The surface of bacterial dihydroneopterin aldolase covered by this nanobody was largely helical, with hydrophobic side chains lying among acidic and basic ones. Every structure and every effect on binding described here was computed, and none was measured. Residues are numbered sequentially along each chain, without an antibody numbering scheme.

The target sequence: MKIFFEGLELETIIGLWDWERKEKRIILCDCIVEFDYQKSDAIEDTINYADLATSFRKIAQDQSYYLLERLLEDLKTFMHENIPQLLAYQIKLTKIDVLEHAKCCGVEDTWSKSNKHSI

The starting nanobody: QVQLQESGGGLVQAGGSLRLSCAASGSSFPISAMDWDRQAPGKQRELVATIFSGGFTYYADSVKGRFTISRDNAKNTVYLQMNSLKPEDTAVYYCNAETEDDDGRYYDYWGQGTQVTVSS

A model of the two together, with the target as the first chain:
């Protein structure tokens, strides 16, 4: 089973420059999570994407970061610790308007329980 | 609005355990998360643990594996089980409740704090 959200707005202090440290900025988060779904209609047997999104927003709001990679690592660790049936994820964090000649920049990582083999 | 009542603080020997409780009342909006924060003398307040309405939890690195946050929805109460206490855990512990309104605005409510003292 996969759940996802796209364009989730995370408010955080992020970056090394003095002007970046003065107020919170919006970082965009795209996240796909794969987990072992138990075929039931019980909420405790699935992952609620709204709860995950709320958790990510609170983590970002409650912390400050110099590096986008550190925020990404915190969100990855959160998923590993809270999702016992986790099989895989893809997560991307995007800064807009920080590079003079680029629309955006960011970090992305993927993880899966099974190694990436051609078997 | 939301009123928070902490209890369970006190003096304990290093290696000992305490259980903090925080009872919430009076909310007009669903509580999205409840936190335990702490502030030691001369230090900034730090987040200790969070429990989200969906049951997800977050722990600061300094307490991970020793502290457990839990919730009783029927009592609207959050607990912090503190095991393997160290002198460094000595602080005033504050309960926080966060609500989210229909517009996605967050509101924070704070308790008065409870003192935890860990003697060596």
């Amino acid at each position: 089973m996969k759940i996802f959200f796209e364009g989730l707005e995370l408010e955080t202090i992020i970056g090394l420059w003095d002007w970046e440290r003065k107020e919170k900025r919006i970082i965009l988060c795209d996240c796909i999570v794969e987990f072992d779904y138990q075929k039931s209609d019980a909420i405790e047997d699935t992952i609620n994407y709204a709860d995950l999104a709320t958790s990510f927003r609170k983590i970002a709001q409650d912390q400050s970061y110099y590096l986008l990679e550190r925020l990404l690592e915190d969100l990855k660790t959160f998923m590993h610790e809270n999702i016992p049936q986790l099989l895989a994820y893809q997560i991307k964090l995007t800064k807009i308007d920080v590079l003079e000649h680029a629309k955006c920049c960011g970090v992305e990582d993927t993880w899966s329980k099974s190694n990436k083999h051609s078997i | 609005q939301v009123q928070l009542q902490e209890s369970g603080g006190g003096l304990v020997q290093a290696g000992g355990s305490l259980r903090l409780s925080c009872a919430a009342s009076g909310s007009s909006f669903p509580i999205s998360a409840m936190d335990w924060d702490r502030q030691a003398p001369g230090k900034q307040r730090e987040l200790v643990a969070t429990i989200f309405s969906g049951g997800f939890t977050y722990y600061a690195d300094s307490v991970k594996g020793r502290f457990t946050i839990s919730r009783d929805n029927a009592k609207n109460t959050v607990y912090l089980q503190m095991n393997s206490l160290k002198p460094e855990d000595t602080a005033v512990y504050y309960c926080n409740a966060e609500t989210e309104d229909d517009d996605g605005r967050y509101y924070d409510y704070w308790g008065q704090g409870t003192q935890v003292t860990v003697s060596s």

In the starting model, the binder's CDR2 supplied the aromatic side chains of the interface. Phe52 lay against target Ser55, Lys58 and Phe78, Phe56 against Asp51, Leu52, Phe78 and Asn82, and Tyr58 against Ile59 and Phe78. The target's Lys58 also met binder Ala33 and Thr50 and formed salt bridges with Asp35 and Glu98, while its Arg57 paired with binder Glu100 and Tyr106. Each mutant was compared with the parent sequence, meaning the best design up to that point.

Changing tyrosine 107 to threonine, in CDR3, raised the predicted affinity. Neither side chain made a steady contact with the target, but in the mutant the binder's Glu98 gained a salt bridge to target Arg57. The effect was probably indirect, with the small, branched threonine altering how the loop sat. Thr107 became part of the parent sequence.

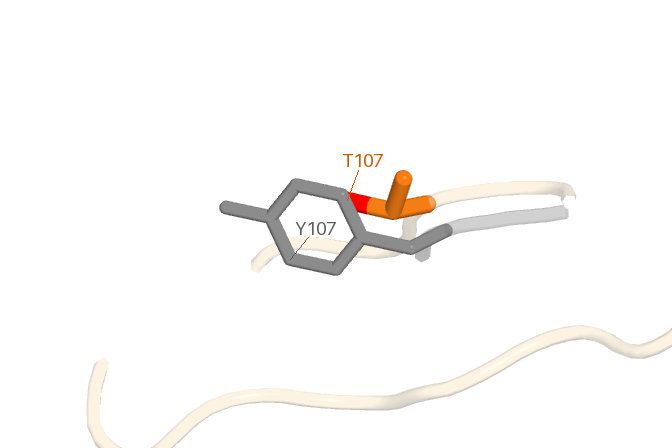
Tyrosine 107 to threonine, with the old side chain in gray and the new one in orange; target residues, blue in these close-ups, are too distant to appear here. Here and below, any dashes link polar atoms that lie close in one sampled model; the discussion ignores those that don't recur across predictions.

The substitution of phenylalanine 52 to leucine gave a far poorer predicted binder. The CDR2 ring had rested on target Ser55, Lys58 and Phe78, whereas the mutant could not be placed on the target with confidence. Leucine is also hydrophobic, so the result suggested that this site needed the size or flat face of the ring.

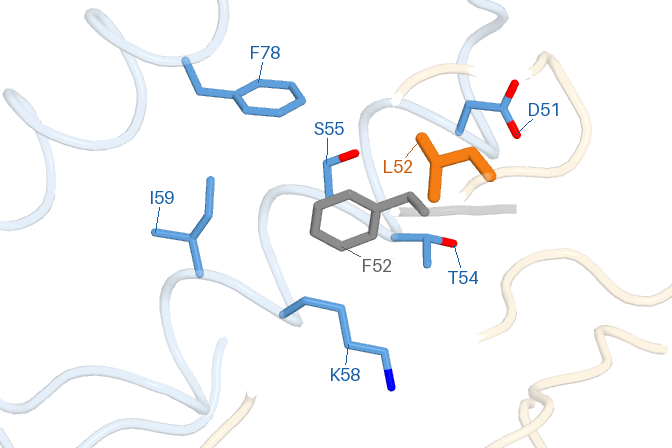
Phenylalanine 52 to leucine, among target residues including Ser55, Lys58 and Phe78.

Predicted affinity fell when CDR3 was changed from tyrosine 106 to lysine. The tyrosine had lain against target Arg57 and hydrogen-bonded to it. Lysine instead brought a positive charge near the arginine, and the bridge from binder Glu98 to Arg57 disappeared. The lost ring contacts and the charge repulsion could both have contributed.

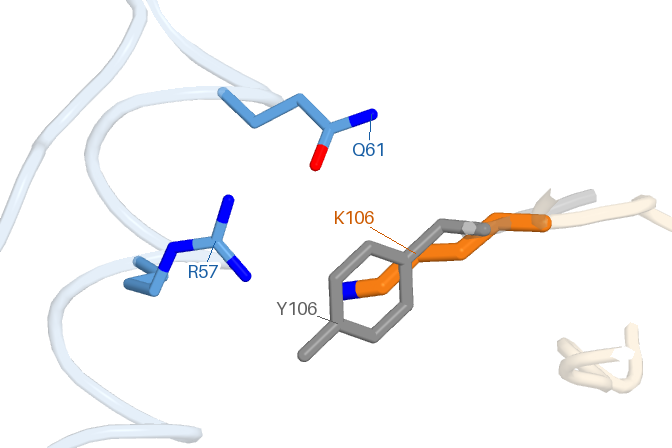
Tyrosine 106 to lysine, beside target Arg57 and Gln61.

The mutant carrying phenylalanine 56 to tyrosine, in CDR2, ranked worse. The new ring touched the same target residues as the old one, Asp51, Leu52, Phe78 and Asn82, while in CDR3 Glu98 lost its bridge to target Arg57 and Tyr106 stopped packing against that residue. The added hydroxyl found no hydrogen-bond partner on the target and may have shifted the fit, although the local contacts did not reveal how.

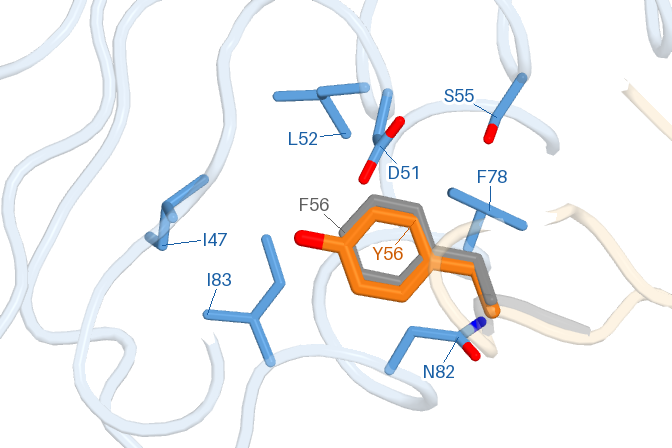
Phenylalanine 56 to tyrosine, with target residues including Asp51, Leu52, Phe78 and Asn82.

With phenylalanine 52 to tyrosine, predicted affinity dropped sharply. The packing on target Ser55, Lys58 and Phe78 gave way to a model with no reliable binding arrangement. Since leucine had also been poorly tolerated, neither hydrophobicity nor aromaticity alone seemed sufficient. The site appeared to fit a phenyl ring closely, with little room for a polar tip.

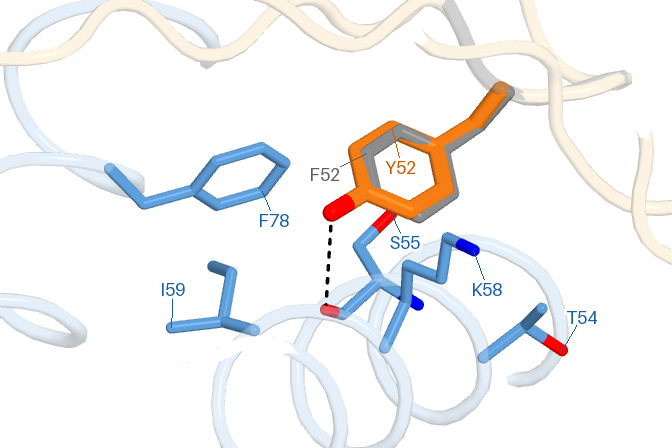
Phenylalanine 52 to tyrosine, near target Ser55, Lys58, Ile59 and Phe78.

Changing glycine 54 to leucine, in CDR2, made the design rank far worse. The glycine had only grazed target Asp51, and the mutant's position on the target was uncertain. A bulky nonpolar group may have been a poor neighbour for the carboxylate, or may have strained a loop that glycine had left flexible.

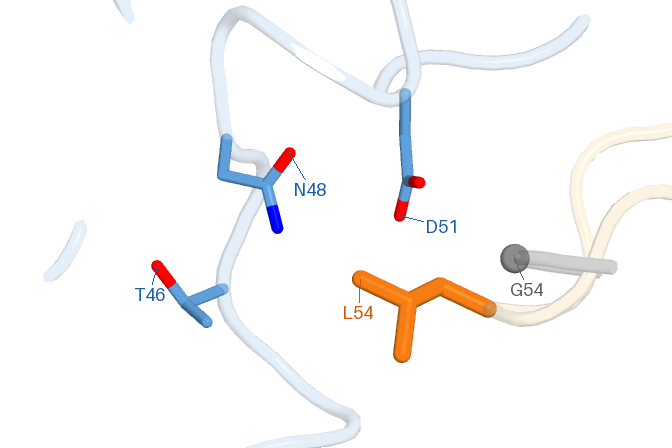
Glycine 54 to leucine, near target Thr46, Asn48 and Asp51.

In CDR1, serine 32 to lysine produced a poorer predicted binder. Neither residue held a lasting contact with the target, yet target Arg57 lost its salt bridge to binder Glu98 and its packing with Tyr106. An extra positive charge in the vicinity of the arginine might have been responsible, but no direct contact established the cause.

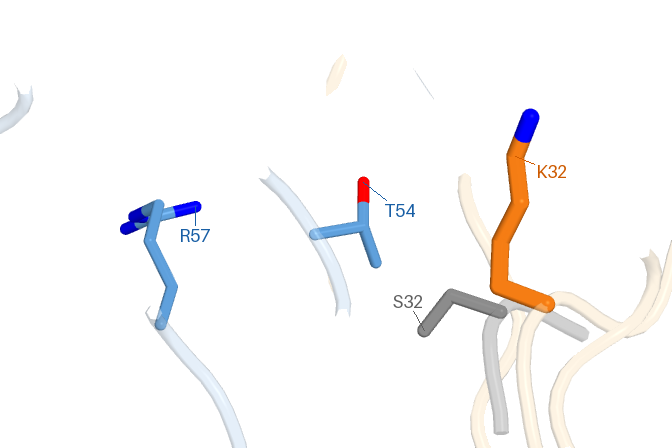
Serine 32 to lysine, with target Thr54 and Arg57.

Threonine 107 to aspartate lowered the predicted affinity. This CDR3 position still made no steady contact with the target, and the Glu98 bridge to target Arg57, which had arrived with threonine, was lost. Aspartate, like threonine, is small, so removing the original tyrosine's bulk was apparently not enough. Threonine's shape or neutrality may have helped to position the loop.

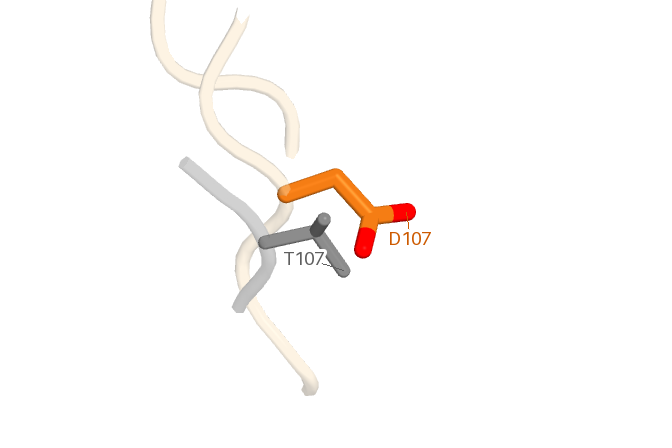
Threonine 107 to aspartate, with no target residue near enough to be shown.

The design also ranked worse with tyrosine 106 to aspartate. An acid might have been expected to pair with target Arg57, but this short side chain merely brushed Gln61. The tyrosine's hydrogen bond and packing with Arg57 were gone, as was the Glu98 bridge to it. With both charges disfavored at position 106, the reach and broad face of tyrosine seemed to be what counted.

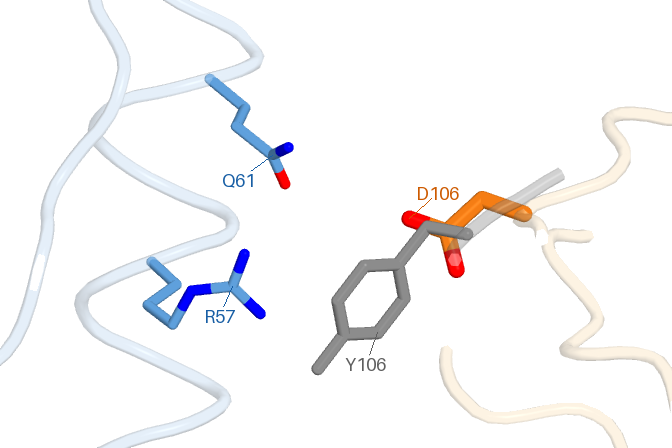
Tyrosine 106 to aspartate, beside target Arg57 and Gln61.

Glycine 54 to asparagine yielded a better predicted binder. Where glycine had scarcely reached target Asp51, asparagine packed against it and formed a hydrogen bond. Elsewhere in CDR2, Tyr58 gained hydrogen bonds to target Gln63 and Asp74, while Phe56 came away from Asp51 and Leu52. Asparagine is not much smaller than leucine, which suggested that polarity mattered here, since an amide can donate a hydrogen bond to a carboxylate. Asn54 joined Thr107 in the parent sequence.

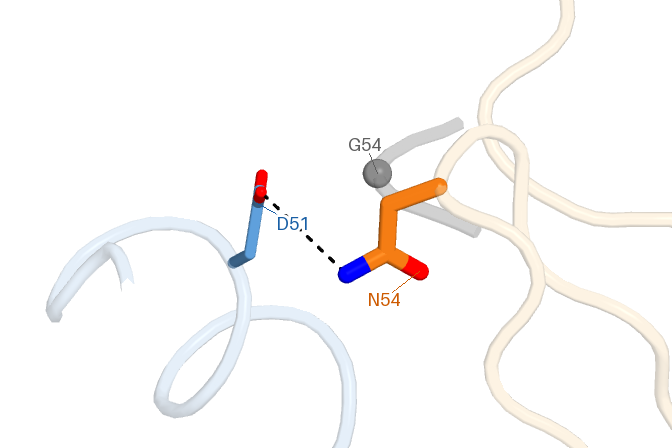
Glycine 54 to asparagine, next to target Asp51.

When glutamate 98 to leucine was introduced in CDR3, predicted affinity fell. Leucine preserved the packing against target Lys58 but could not replace the salt bridge, and binder Tyr58 also lost its hydrogen bond to target Gln63. Contact with the lysine's hydrocarbon stem was apparently no substitute for pairing with its charge.

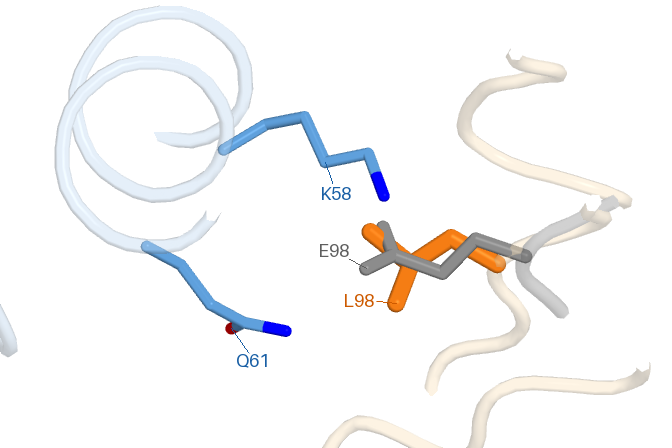
Glutamate 98 to leucine, with target Lys58 and Gln61.

Tyrosine 58 to phenylalanine, in the binder's CDR2, left the ranking essentially unchanged. Removing the hydroxyl eliminated the hydrogen bonds to target Gln63 and Asp74, but the ring lay against both, and still against Ile59 and Phe78. The ring therefore seemed to do most of the work, perhaps because the hydrogen bonds only replaced ones otherwise made with water. The parent sequence kept its tyrosine.

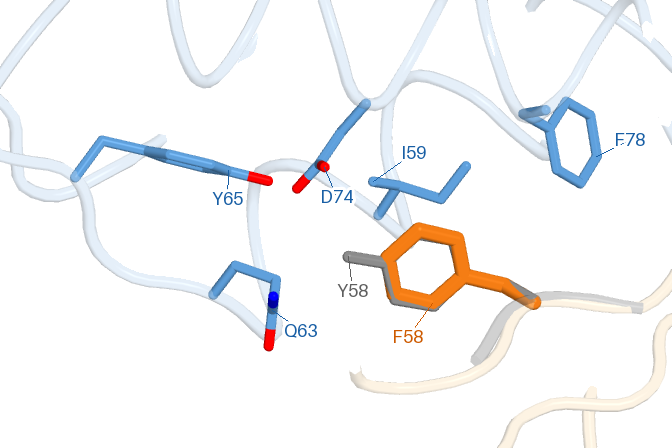
Tyrosine 58 to phenylalanine, among target residues including Ile59, Gln63, Asp74 and Phe78.

A far poorer predicted binder resulted from threonine 50 to phenylalanine in CDR2. Threonine had touched target Lys58, and the ring reached Ile59 and Phe78 as well. However, binder Phe52 lost Phe78, and Tyr58 lost its packing on Gln63 and its hydrogen bond to Asp74. Although Phe52 picked up target Thr54 and Phe56 regained Asp51, the large side chain seemed to have crowded its neighbours out of better positions.

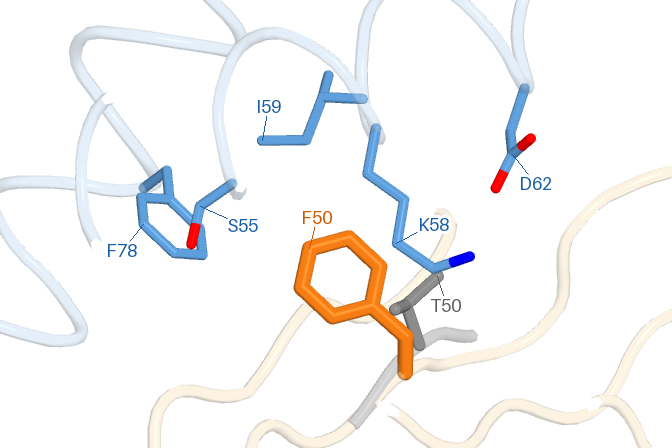
Threonine 50 to phenylalanine, near target Lys58, Ile59, Asp62 and Phe78.

Predicted affinity rose with threonine 50 to valine. Both residues packed against target Lys58, and no contact changed elsewhere. Valine has nearly the shape of threonine, with a methyl in place of the hydroxyl, so it plausibly offered the lysine's stem a more hydrophobic surface without the crowding inferred for phenylalanine. Val50 was carried into the parent sequence.

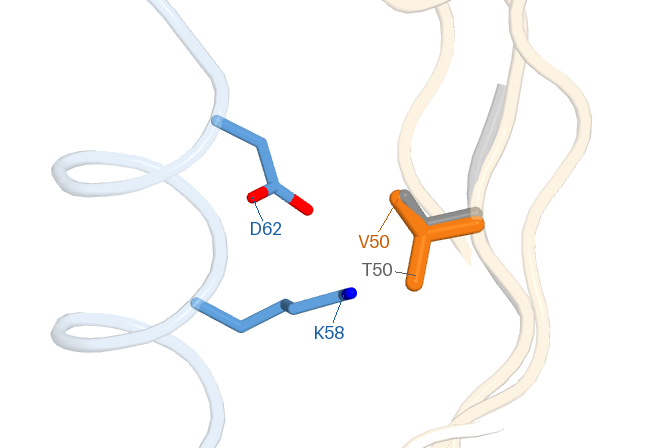
Threonine 50 to valine, beside target Lys58 and Asp62.

Phenylalanine 56 to tyrosine, now made alongside Val50 and Asn54, ranked far worse. The parent's ring lay on target Phe78 and Asn82, but no dependable complex emerged for the mutant. The hydroxyl was thus disfavored in both backgrounds, more severely in this one, possibly because the adjusted CDR2 had less freedom to accommodate it.

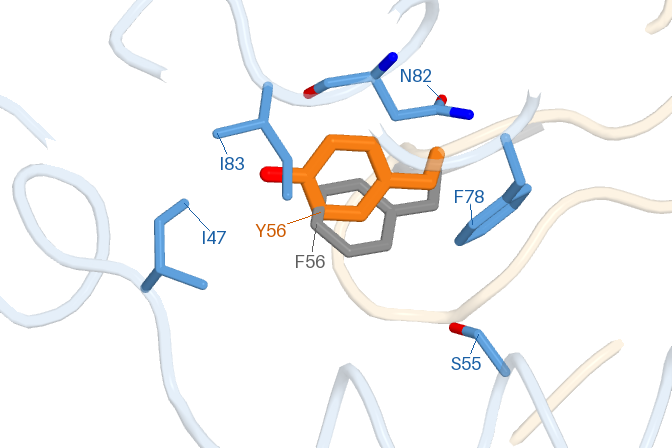
Phenylalanine 56 to tyrosine, with the mutant overlaid on the parent's pose near target residues including Phe78, Asn82 and Ile83.

Changing asparagine 54 to lysine caused a large fall in predicted affinity. Lysine kept the packing on target Asp51 and added a salt bridge to it, and binder Phe56 touched Asp51 again, but Tyr58 lost its contact with target Phe78. The long side chain may have formed its ion pair at the expense of the aromatic packing. Of the residues tried at position 54, only the compact, neutral amide had improved on glycine.

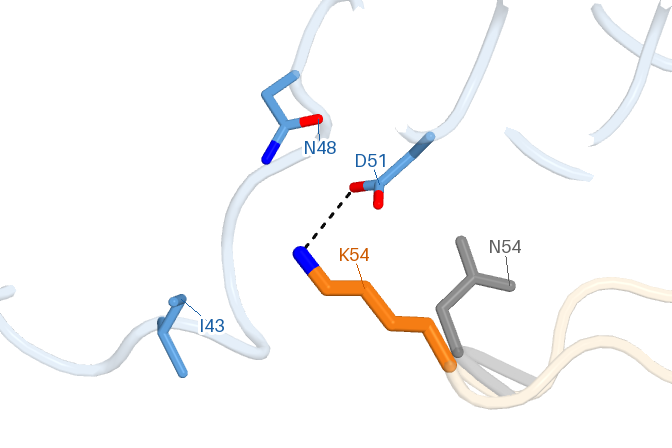
Asparagine 54 to lysine, with target Ile43, Asn48 and Asp51.

The best design overall combined tyrosine 107 to threonine, glycine 54 to asparagine and threonine 50 to valine. It ranked far better than the starting nanobody, and its interface was predicted with confidence.

The final sequence: QVQLQESGGGLVQAGGSLRLSCAASGSSFPISAMDWDRQAPGKQRELVAVIFSNGFTYYADSVKGRFTISRDNAKNTVYLQMNSLKPEDTAVYYCNAETEDDDGRYTDYWGQGTQVTVSS

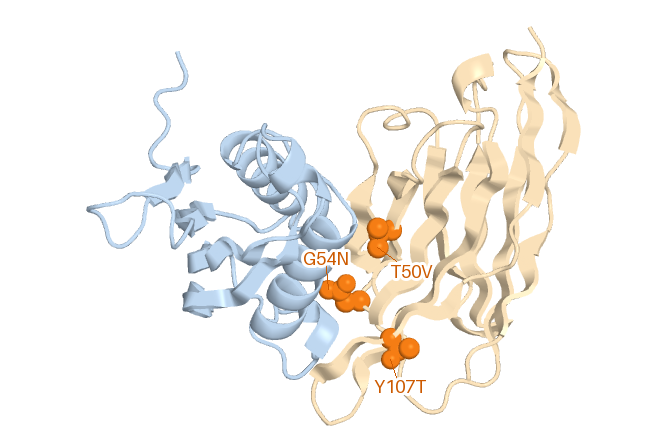
The whole final complex, with the target in pale blue, the binder in pale orange and the side chains that differ from the start as orange spheres.

Taken together, the predictions favored a binder that surrounded the target's Phe78 with aromatic rings: phenylalanine at positions 52 and 56, and either tyrosine or phenylalanine at 58. The target's Lys58 was best served by Phe52 and a small hydrophobic valine at 50, with Glu98 and Asp35 pairing with its charge. Its Arg57 was met by Tyr106 and Glu98, with threonine preferred at the non-contacting position 107, and its Asp51 by a compact polar asparagine at 54. The final model also had binder Thr57 hydrogen-bonded through the backbone to target Asn82, framework Leu47 against Asp62 and Gln63, and framework Asp61 and Lys64 paired with Arg70 and Glu81, though these positions, like Asp35, were never varied.

The predictions disfavored a hydroxyl on ring 52 or 56, leucine at 52 or 98, a large ring at 50, leucine or lysine at 54, either charge at 106, lysine at 32 and aspartate at 107. On this surface they favored side chains that fitted without disturbing the existing aromatic packing, even over those that added a new contact or salt bridge.